# Mutating a minibinder against a DUF4115 domain-containing protein from Priestia

Target sequence: MTKALLIRKKKKKLKKKKTAKEKAEKEKAEKEKKDSGKQEYKEVQKTGRSATYALSGTDAFNLEVTSTQADTWLDVKNGKGNAFFSSILKKGETKEFDLTKETEARVNIGYSPGVELKVNGKAVDLPFDSSKQVRQVVTIQYQPAEAQ

Starting binder sequence: MKKKFKFNEEDKDYWRLEFIYKKDVEIEVPEGYKLYKEEYEEDGKTYYRIMILVPASASEDEVFDVMDKIHDKHPEPVQSAMFPPKKVKKKKKQ

Predicted structure:
């Protein structure tokens, strides 16, 4: 049983409102959402079974975690230690996290063989060989494009 | 006919670490820990389930350190899992 249950997270649907003057705003928002392909995911540090990456060049931070071979412990916490998930991720399940408002996420994967990570829809490798590091910890430091 | 390993009610007050291997592995645990081991068959294959019970006083970091030590010695588990103690009764300061 998880100790903290965040009962309701609701993603706001964008209201569709057809106005004559929103053409330029809509095109910009849609392009920014589609054109996060300039993101950079760069290793910063790697020690033991833990690695830190820097994510930049994007205005979104979405993380997907899938376990393809077995159940695994998964916890995903921000830089303050607040957990978005702290439980078993079942074989074949994908959990998705919108971390855009966070500056750091720590991903603790208890059984890493077959675990796949995607950052903003793009697959990224685990830092270690899963046959040699069964548990892996991945920290992602997010520098949003609009940090200025 | 193999039944699942059945814990005593007291065992649920521990951190419970589960490791499943395709071969019999030797595991050593520190004082104060409990170790259970069982063999079972699934789909015609033999598996070995090892359960290590860690006192609830251990921190999460200590529990993962225990798991890491087991994995370092036996890097081929087909599954590993950690189950926190069931709700710990709070003790007021006295």
């Amino acid at each position: 049983m998880t100790k903290a249950l965040l009962i309701r997270k609701k993603k706001k649907k964008l209201k569709k409102k057809k106005t004559a003057k929103e053409k330029a705003e809509k095109e910009k928002a849609e392009k920014e959402k589609k054109d996060s392909g300039k993101q950079e995911y760069k290793e910063v540090q790697k020690t033991g079974r833990s690695a830190t990456y820097a994510l930049s060049g994007t205005d979104a931070f979405n993380l997907e975690v899938t376990s393809t071979q077995a159940d695994t412990w998964l916890d995903v916490k921000n830089g303050k230690g607040n957990a978005f998930f702290s439980s078993i991720l079942k074989k074949g399940e994908t959990k998705e996290f919108d971390l855009t408002k966070e500056t750091e996420a720590r991903v603790n994967i208890g059984y890493s063989p077959g675990v796949e990570l995607k950052v903003n829809g793009k697959a990224v490798d685990l830092p270690f060989d899963s046959s040699k590091q069964v548990r892996q910890v991945v920290t992602i430091q997010y520098q949003p494009a609009e940090a200025q | 006919m193999k039944k699942k390993f059945k814990f005593n009610e007291e065992d649920k007050d521990y951190w419970r670490l589960e490791f499943i291997y395709k071969k019999d592995v030797e595991i050593e645990v520190p004082e104060g820990y409990k170790l259970y081991k069982e063999e079972y068959e699934e789909d015609g294959k033999t598996y070995y389930r090892i359960m290590i019970l860690v006192p609830a006083s251990a921190s999460e970091d200590e529990v993962f350190d225990v798991m890491d030590k087991i994995h370092d010695k036996h890097p081929e588990p087909v599954q590993s899992a950690m189950f926190p103690p069931k709700k710990v009764k709070k003790k007021k300061k006295q």

All structures and binding effects described here were computed rather than measured.

## Glu60Gln and Gln79Ser

The binder's Glu60, in helix 2, formed a salt bridge with target Lys77 but also lay near the like-charged Asp75. Its Gln79, in strand 4, only grazed target Ala70, Asp71 and Tyr111. Our model estimated that Glu60Gln with Gln79Ser boosted binding, and this variant became the reference.

Gln60 hydrogen-bonded to Asp75, while Ser79 remained peripheral. Relieving the repulsion between carboxylates may have outweighed losing the salt bridge, although neither mutation was tested alone.

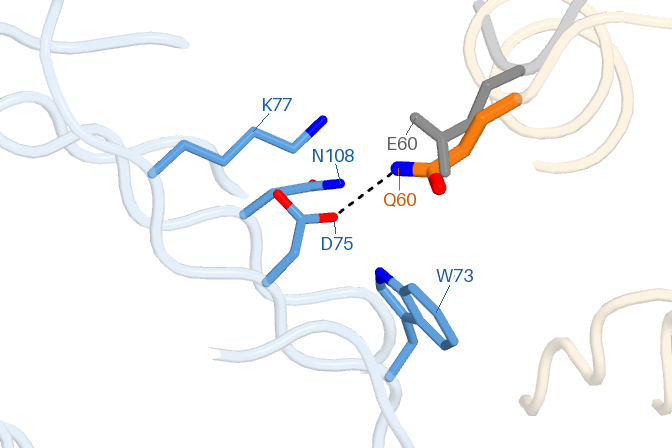
Glu60Gln near target Asp75 and Lys77, with the old side chain gray, the new one orange and target residues blue. In every panel, a dashed line is a polar contact in that particular model; a bond that most other predictions lack is treated as absent in the text.

## Phe64Tyr and Phe83Met

Binder Phe64, in helix 2, rested against target Trp73 and Arg135, and Phe83, in strand 4, brushed target Ile88. With Phe64Tyr and Phe83Met, predicted binding was far weaker than the reference's.

Tyr64 kept its packing and hydrogen-bonded to target Trp73, Asp75 and Asn108, but Gln60 lost its bond to Asp75 and Met83 found no lasting contact. The new hydrogen bonds brought no net benefit, though the pair left the responsible mutation unclear.

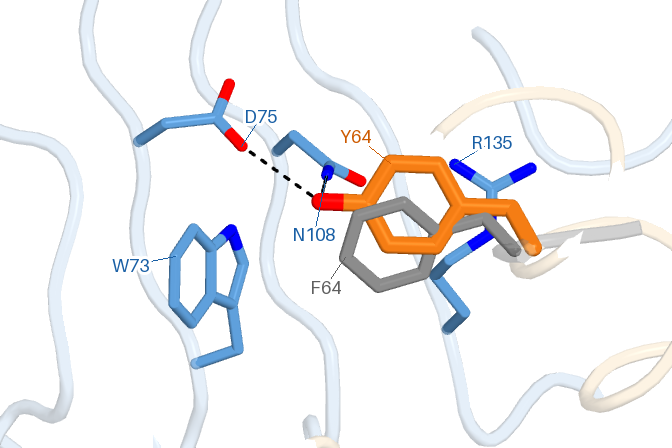
Phe64Tyr with target Trp73, Asp75, Asn108 and Arg135.

## Phe64Ile

Phe64Ile swapped the binder's ring against target Trp73 and Arg135 for a branched aliphatic group. Its effect was to reduce predicted binding.

Ile64 retained Arg135 but lost Trp73, against which the binder's Gln60 now packed. The phenyl ring probably spanned the two partners in a way the shorter side chain could not.

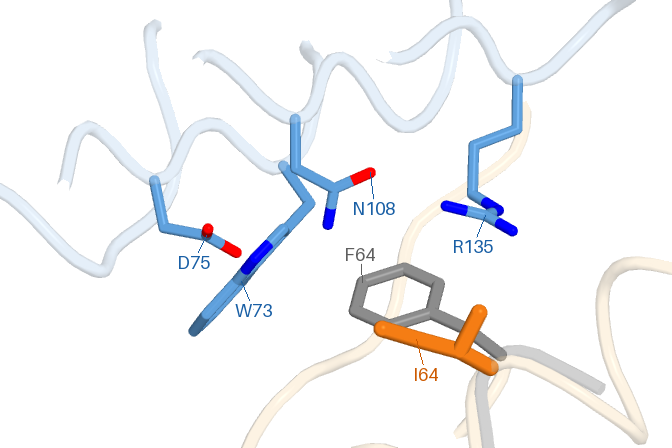
Phe64Ile with target Trp73 and Arg135.

## His71Trp

The binder's His71, further along helix 2, lay against target Val134. With His71Trp, the binder ended up binding far worse in the model.

The variant could not be placed reliably, so there were no new contacts to interpret. An indole may simply have been too large for the space beside Val134.

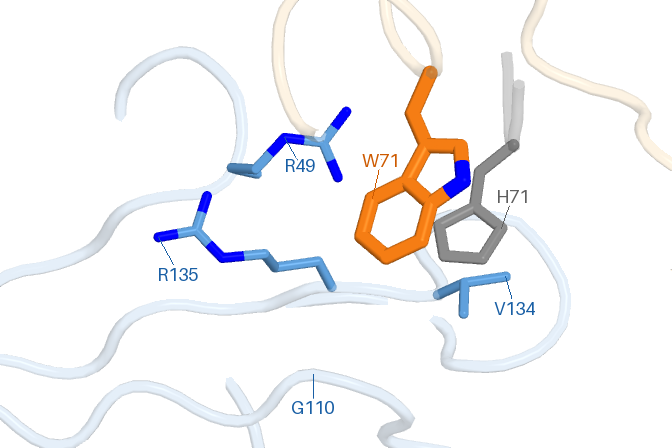
His71Trp with target Arg49, Val134 and Arg135.

## Pro84Ala

Binder Pro84, in the loop after strand 4, packed against target Trp73. Pro84Ala appeared to make the binder less potent than the reference in the prediction.

Ala84 had no persistent partner. Proline rings pack well against aromatic faces and stiffen the backbone, and losing either property could have mattered.

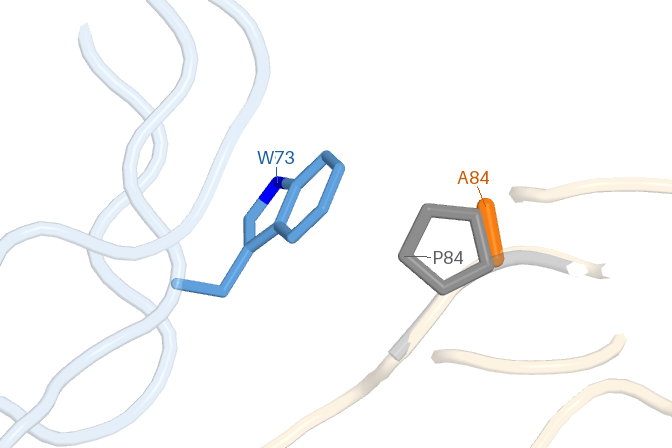
Pro84Ala beside target Trp73.

## Asp68Ala

Binder Asp68, in helix 2, packed against target Arg49 and formed salt bridges with both Arg49 and Arg135. Asp68Ala seemed to hurt predicted binding badly.

The model no longer settled on a binding mode. Trimming the carboxylate removed a partner for two arginines at once, the likely cause.

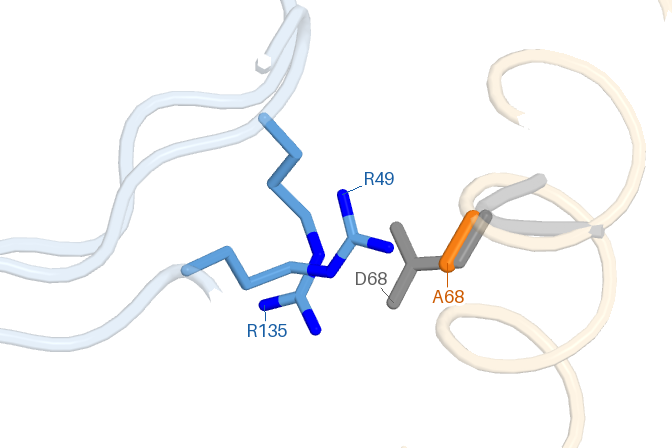
Asp68Ala, overlaid on the reference pose, with target Arg49 and Arg135.

## Asp68Tyr

Asp68Tyr offered target Arg49 and Arg135 an aromatic ring in place of the binder's bridging carboxylate. The model estimated that this greatly diminished binding.

No dependable complex emerged. Tyrosine can stack with arginine and accept hydrogen bonds, but that apparently did not replace a compact negative charge.

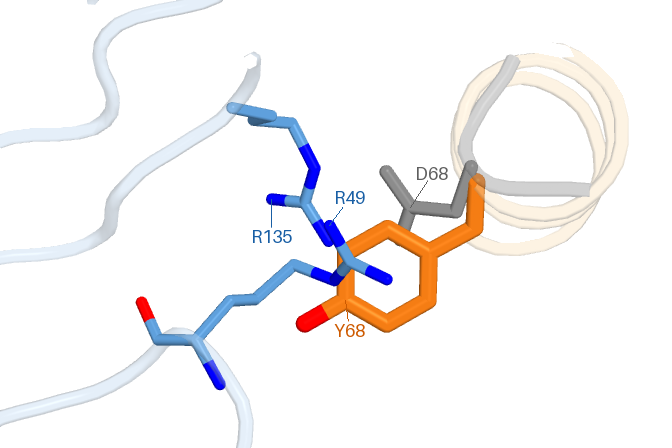
Asp68Tyr, overlaid on the reference pose, with target Arg49 and Arg135.

## Phe64Tyr

Here Phe64Tyr stood alone, adding just a hydroxyl to the binder ring that contacted target Trp73 and Arg135. This variant was predicted to bind much more weakly than the reference.

Its position on the target was uncertain. Tyrosine was thus sufficient for a large loss without Phe83Met. The hydroxyl may have been costly to bury, or may have competed with binder Gln60 for target Asp75, as the earlier double variant suggested.

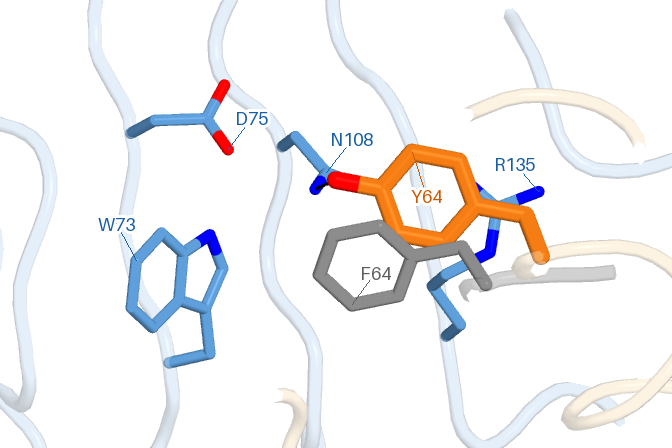
Phe64Tyr with target Trp73, Asp75, Asn108 and Arg135.

## Asp68Leu

Asp68Leu put a similarly branched but nonpolar side chain where the binder's aspartate paired with target Arg49 and Arg135. The result was a steep drop in computed binding.

Again the docking was unresolved. Small, aromatic and aliphatic replacements had all fared alike, pointing to the missing charge as the common cause.

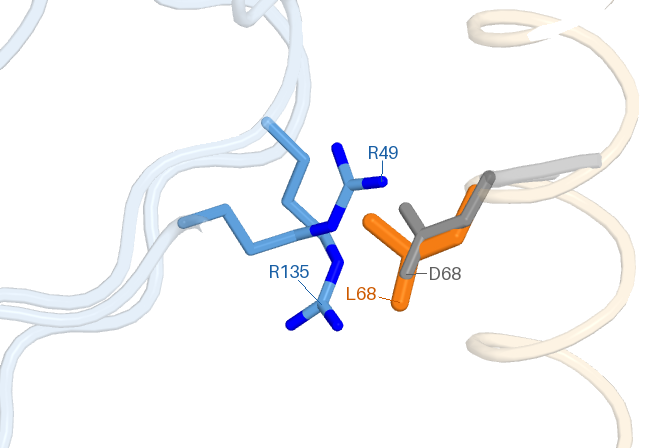
Asp68Leu, overlaid on the reference pose, with target Arg49 and Arg135.

## Ser80Phe and Pro84Glu

Binder Ser80, in strand 4, lightly touched target Asp71, Tyr111 and Val134, while Pro84 sat against target Trp73. With Ser80Phe and Pro84Glu, modelled binding came out far worse.

No trustworthy pose remained. Phenylalanine might have crowded the strand, and glutamate removed a proline already shown to be useful, but their contributions could not be separated.

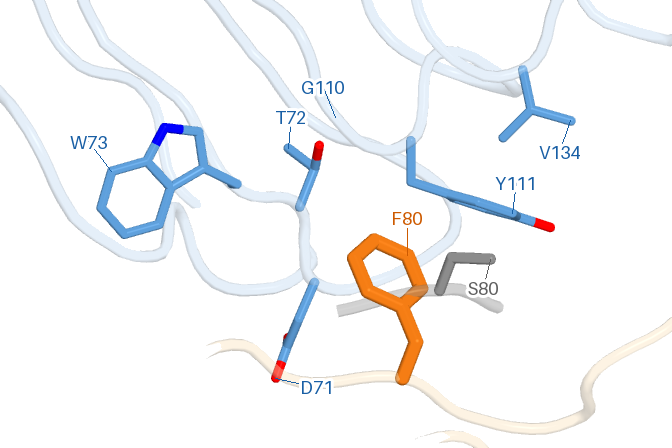
Ser80Phe with target Asp71, Tyr111 and Val134.

## Met67Trp

The binder's Met67, in helix 2, had no consistent contact with the target. The prediction suggested that Met67Trp made the binder more potent, and this variant became the reference.

Trp67 packed against target Gly110 and Arg135 and hydrogen-bonded to the Gly110 backbone. Glycine, lacking a side chain, presumably left room for the indole and exposed its backbone to the ring NH.

The pose also shifted. Binder Trp15 met target Trp73, Gln60 hydrogen-bonded to target Lys77, and Pro84 reached target Ile88. Meanwhile, binder Pro77 and Val78 lost their backbone hydrogen bonds to target Tyr111, and Pro77 left Val134. The gain therefore could have reflected more than the indole's own contacts.

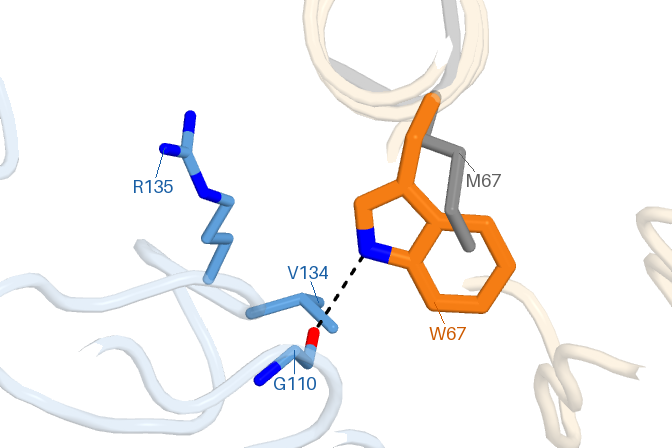
Met67Trp with target Gly110, Val134 and Arg135.

## Phe64Leu and Val78Met

Binder Phe64 still lay against target Trp73 and Arg135, whereas Val78, in strand 4, only skimmed target Tyr111. Phe64Leu with Val78Met seemed very damaging to predicted binding.

The model gave no convincing arrangement. Losing the ring fitted the earlier isoleucine result, but Met78 may also have contributed.

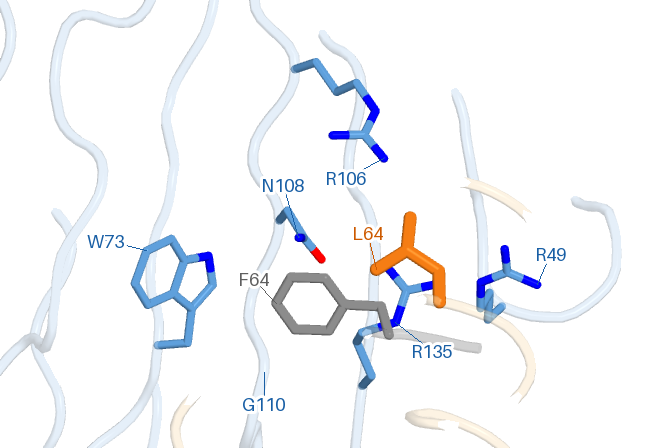
Phe64Leu with target Trp73, Asn108 and Arg135.

## Trp15Arg and Val78Phe

The binder's Trp15, in strand 1, packed against target Trp73, and Val78 was marginally in contact with target Tyr111. Our model estimated that Trp15Arg with Val78Phe sharply diminished binding.

The complex was too uncertain to inspect. Replacing an aromatic contact with a charge and enlarging a strand residue were both plausible causes.

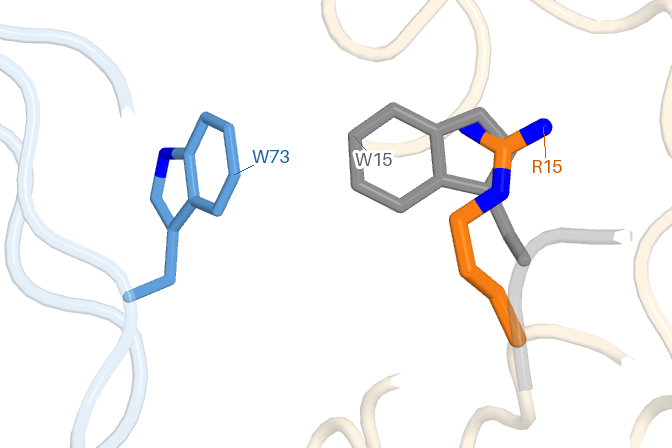
Trp15Arg beside target Trp73.

## Ser80Ala

In the current reference, binder Ser80 packed against target Tyr111. The Ser80Ala variant was computed to bind far more weakly.

It had no well-defined pose. The known contacts did not explain so large a penalty for removing one hydroxyl.

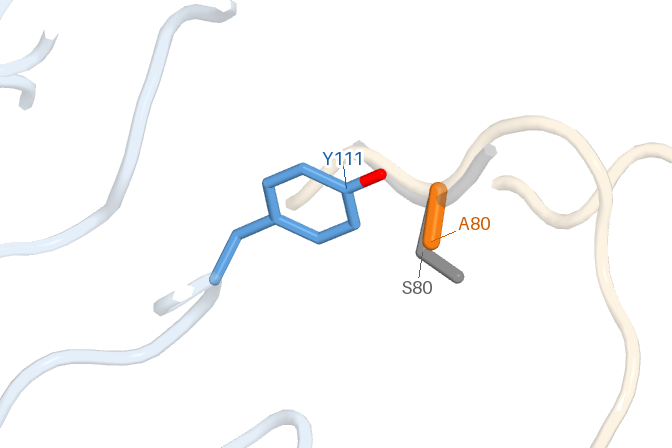
Ser80Ala, overlaid on the reference pose, with target Tyr111.

## Asp72Trp

Binder Asp72, in helix 2, supplied a second salt bridge to target Arg49. Asp72Trp cut predicted binding severely.

The model could not dock this variant with confidence. Losing the acid probably mattered, as at position 68, although the added bulk could also have interfered.

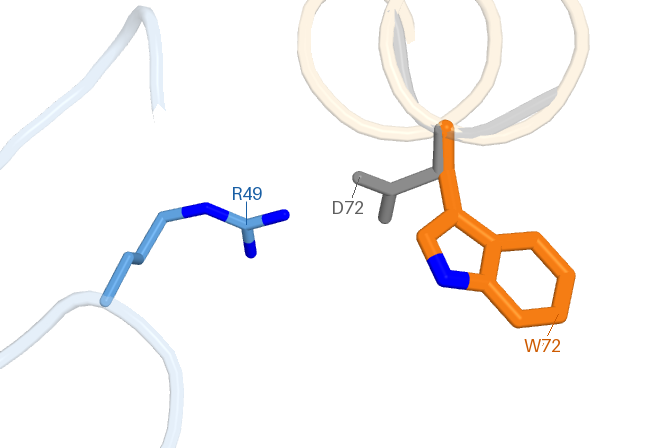
Asp72Trp, overlaid on the reference pose, with target Arg49.

## Trp15Phe and Met82Phe

Binder Trp15 in strand 1 and Met82 in strand 4 both packed against target Trp73. With Trp15Phe and Met82Phe, the binder was expected to bind far worse.

Phe82 maintained contact with Trp73, but Phe15 did not, and binder Ser80 came away from target Tyr111. The smaller ring at 15 may have fallen short, or the rigid ring at 82 may have displaced the strand.

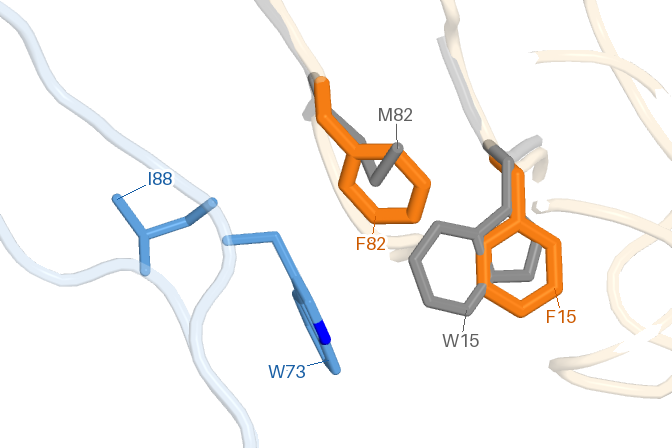
Trp15Phe and Met82Phe with target Trp73 and Ile88.

## Ala81Leu

The binder's Ala81, in strand 4, made no sustained contact with the target. In the model, Ala81Leu appeared to render the binder more potent, and the mutation was kept.

Leu81 packed against target Asp71, Thr72 and Ile88. Binder Pro77 and Val78 regained their backbone hydrogen bonds to target Tyr111, and Pro77 returned to Val134, while the Ser80 contact with Tyr111 and the Pro84 contact with Ile88 disappeared. Leucine probably filled space that alanine could not reach, helping to reseat the strand.

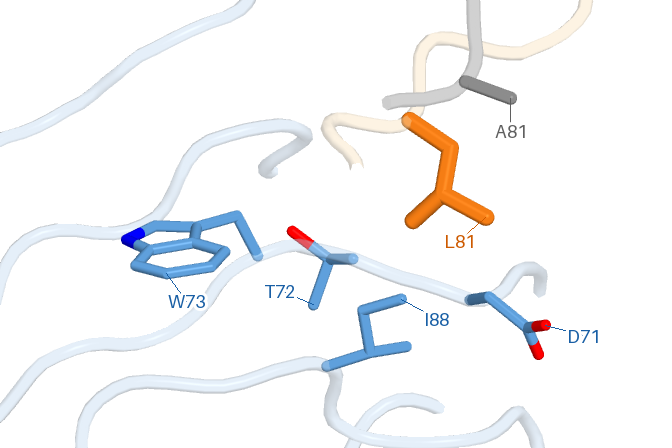
Ala81Leu with target Asp71, Thr72, Trp73 and Ile88.

## The resulting design

The best design carried Glu60Gln, Gln79Ser, Met67Trp and Ala81Leu. It was predicted to bind far better than the starting binder, with a confidently modelled interface.

Final binder sequence: MKKKFKFNEEDKDYWRLEFIYKKDVEIEVPEGYKLYKEEYEEDGKTYYRIMILVPASASQDEVFDVWDKIHDKHPEPVSSLMFPPKKVKKKKKQ

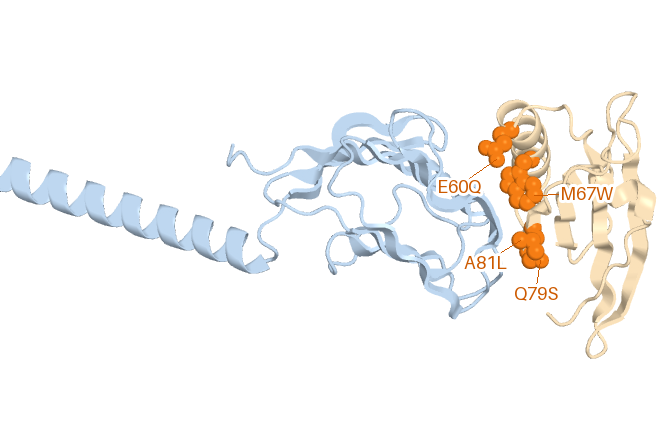
The final complex, with the target pale blue, the binder pale orange and side chains that differ from the start as orange spheres.

## What this target wants from a binder

Along binder helix 2, the predictions favored Asp68 and Asp72 facing target Arg49, with Asp68 also engaging Arg135. They favored Phe64 across target Trp73 and Arg135, Trp67 against Gly110, and His71 over a bulkier tryptophan beside Val134. Neutral Gln60 appeared to suit the mixed charges of target Asp75 and Lys77, though it was only introduced together with Ser79.

Around binder strand 4, the preferred model had backbone hydrogen bonds from Pro77 and Val78 to target Tyr111, nonpolar Leu81 and Phe83 against Ile88, and Met82 and Pro84 against Trp73. Serine was favored at binder position 80 for unclear reasons, while the evidence for keeping Trp15 and the side chains at 78, 82 and 83 came only from paired mutations.

The predictions argued against removing either aspartate, giving Phe64 a hydroxyl or an aliphatic replacement, and giving up Pro84. Added bulk was favored at binder positions 67 and 81, where the original side chains had no steady partner and larger hydrophobic ones could reach the target.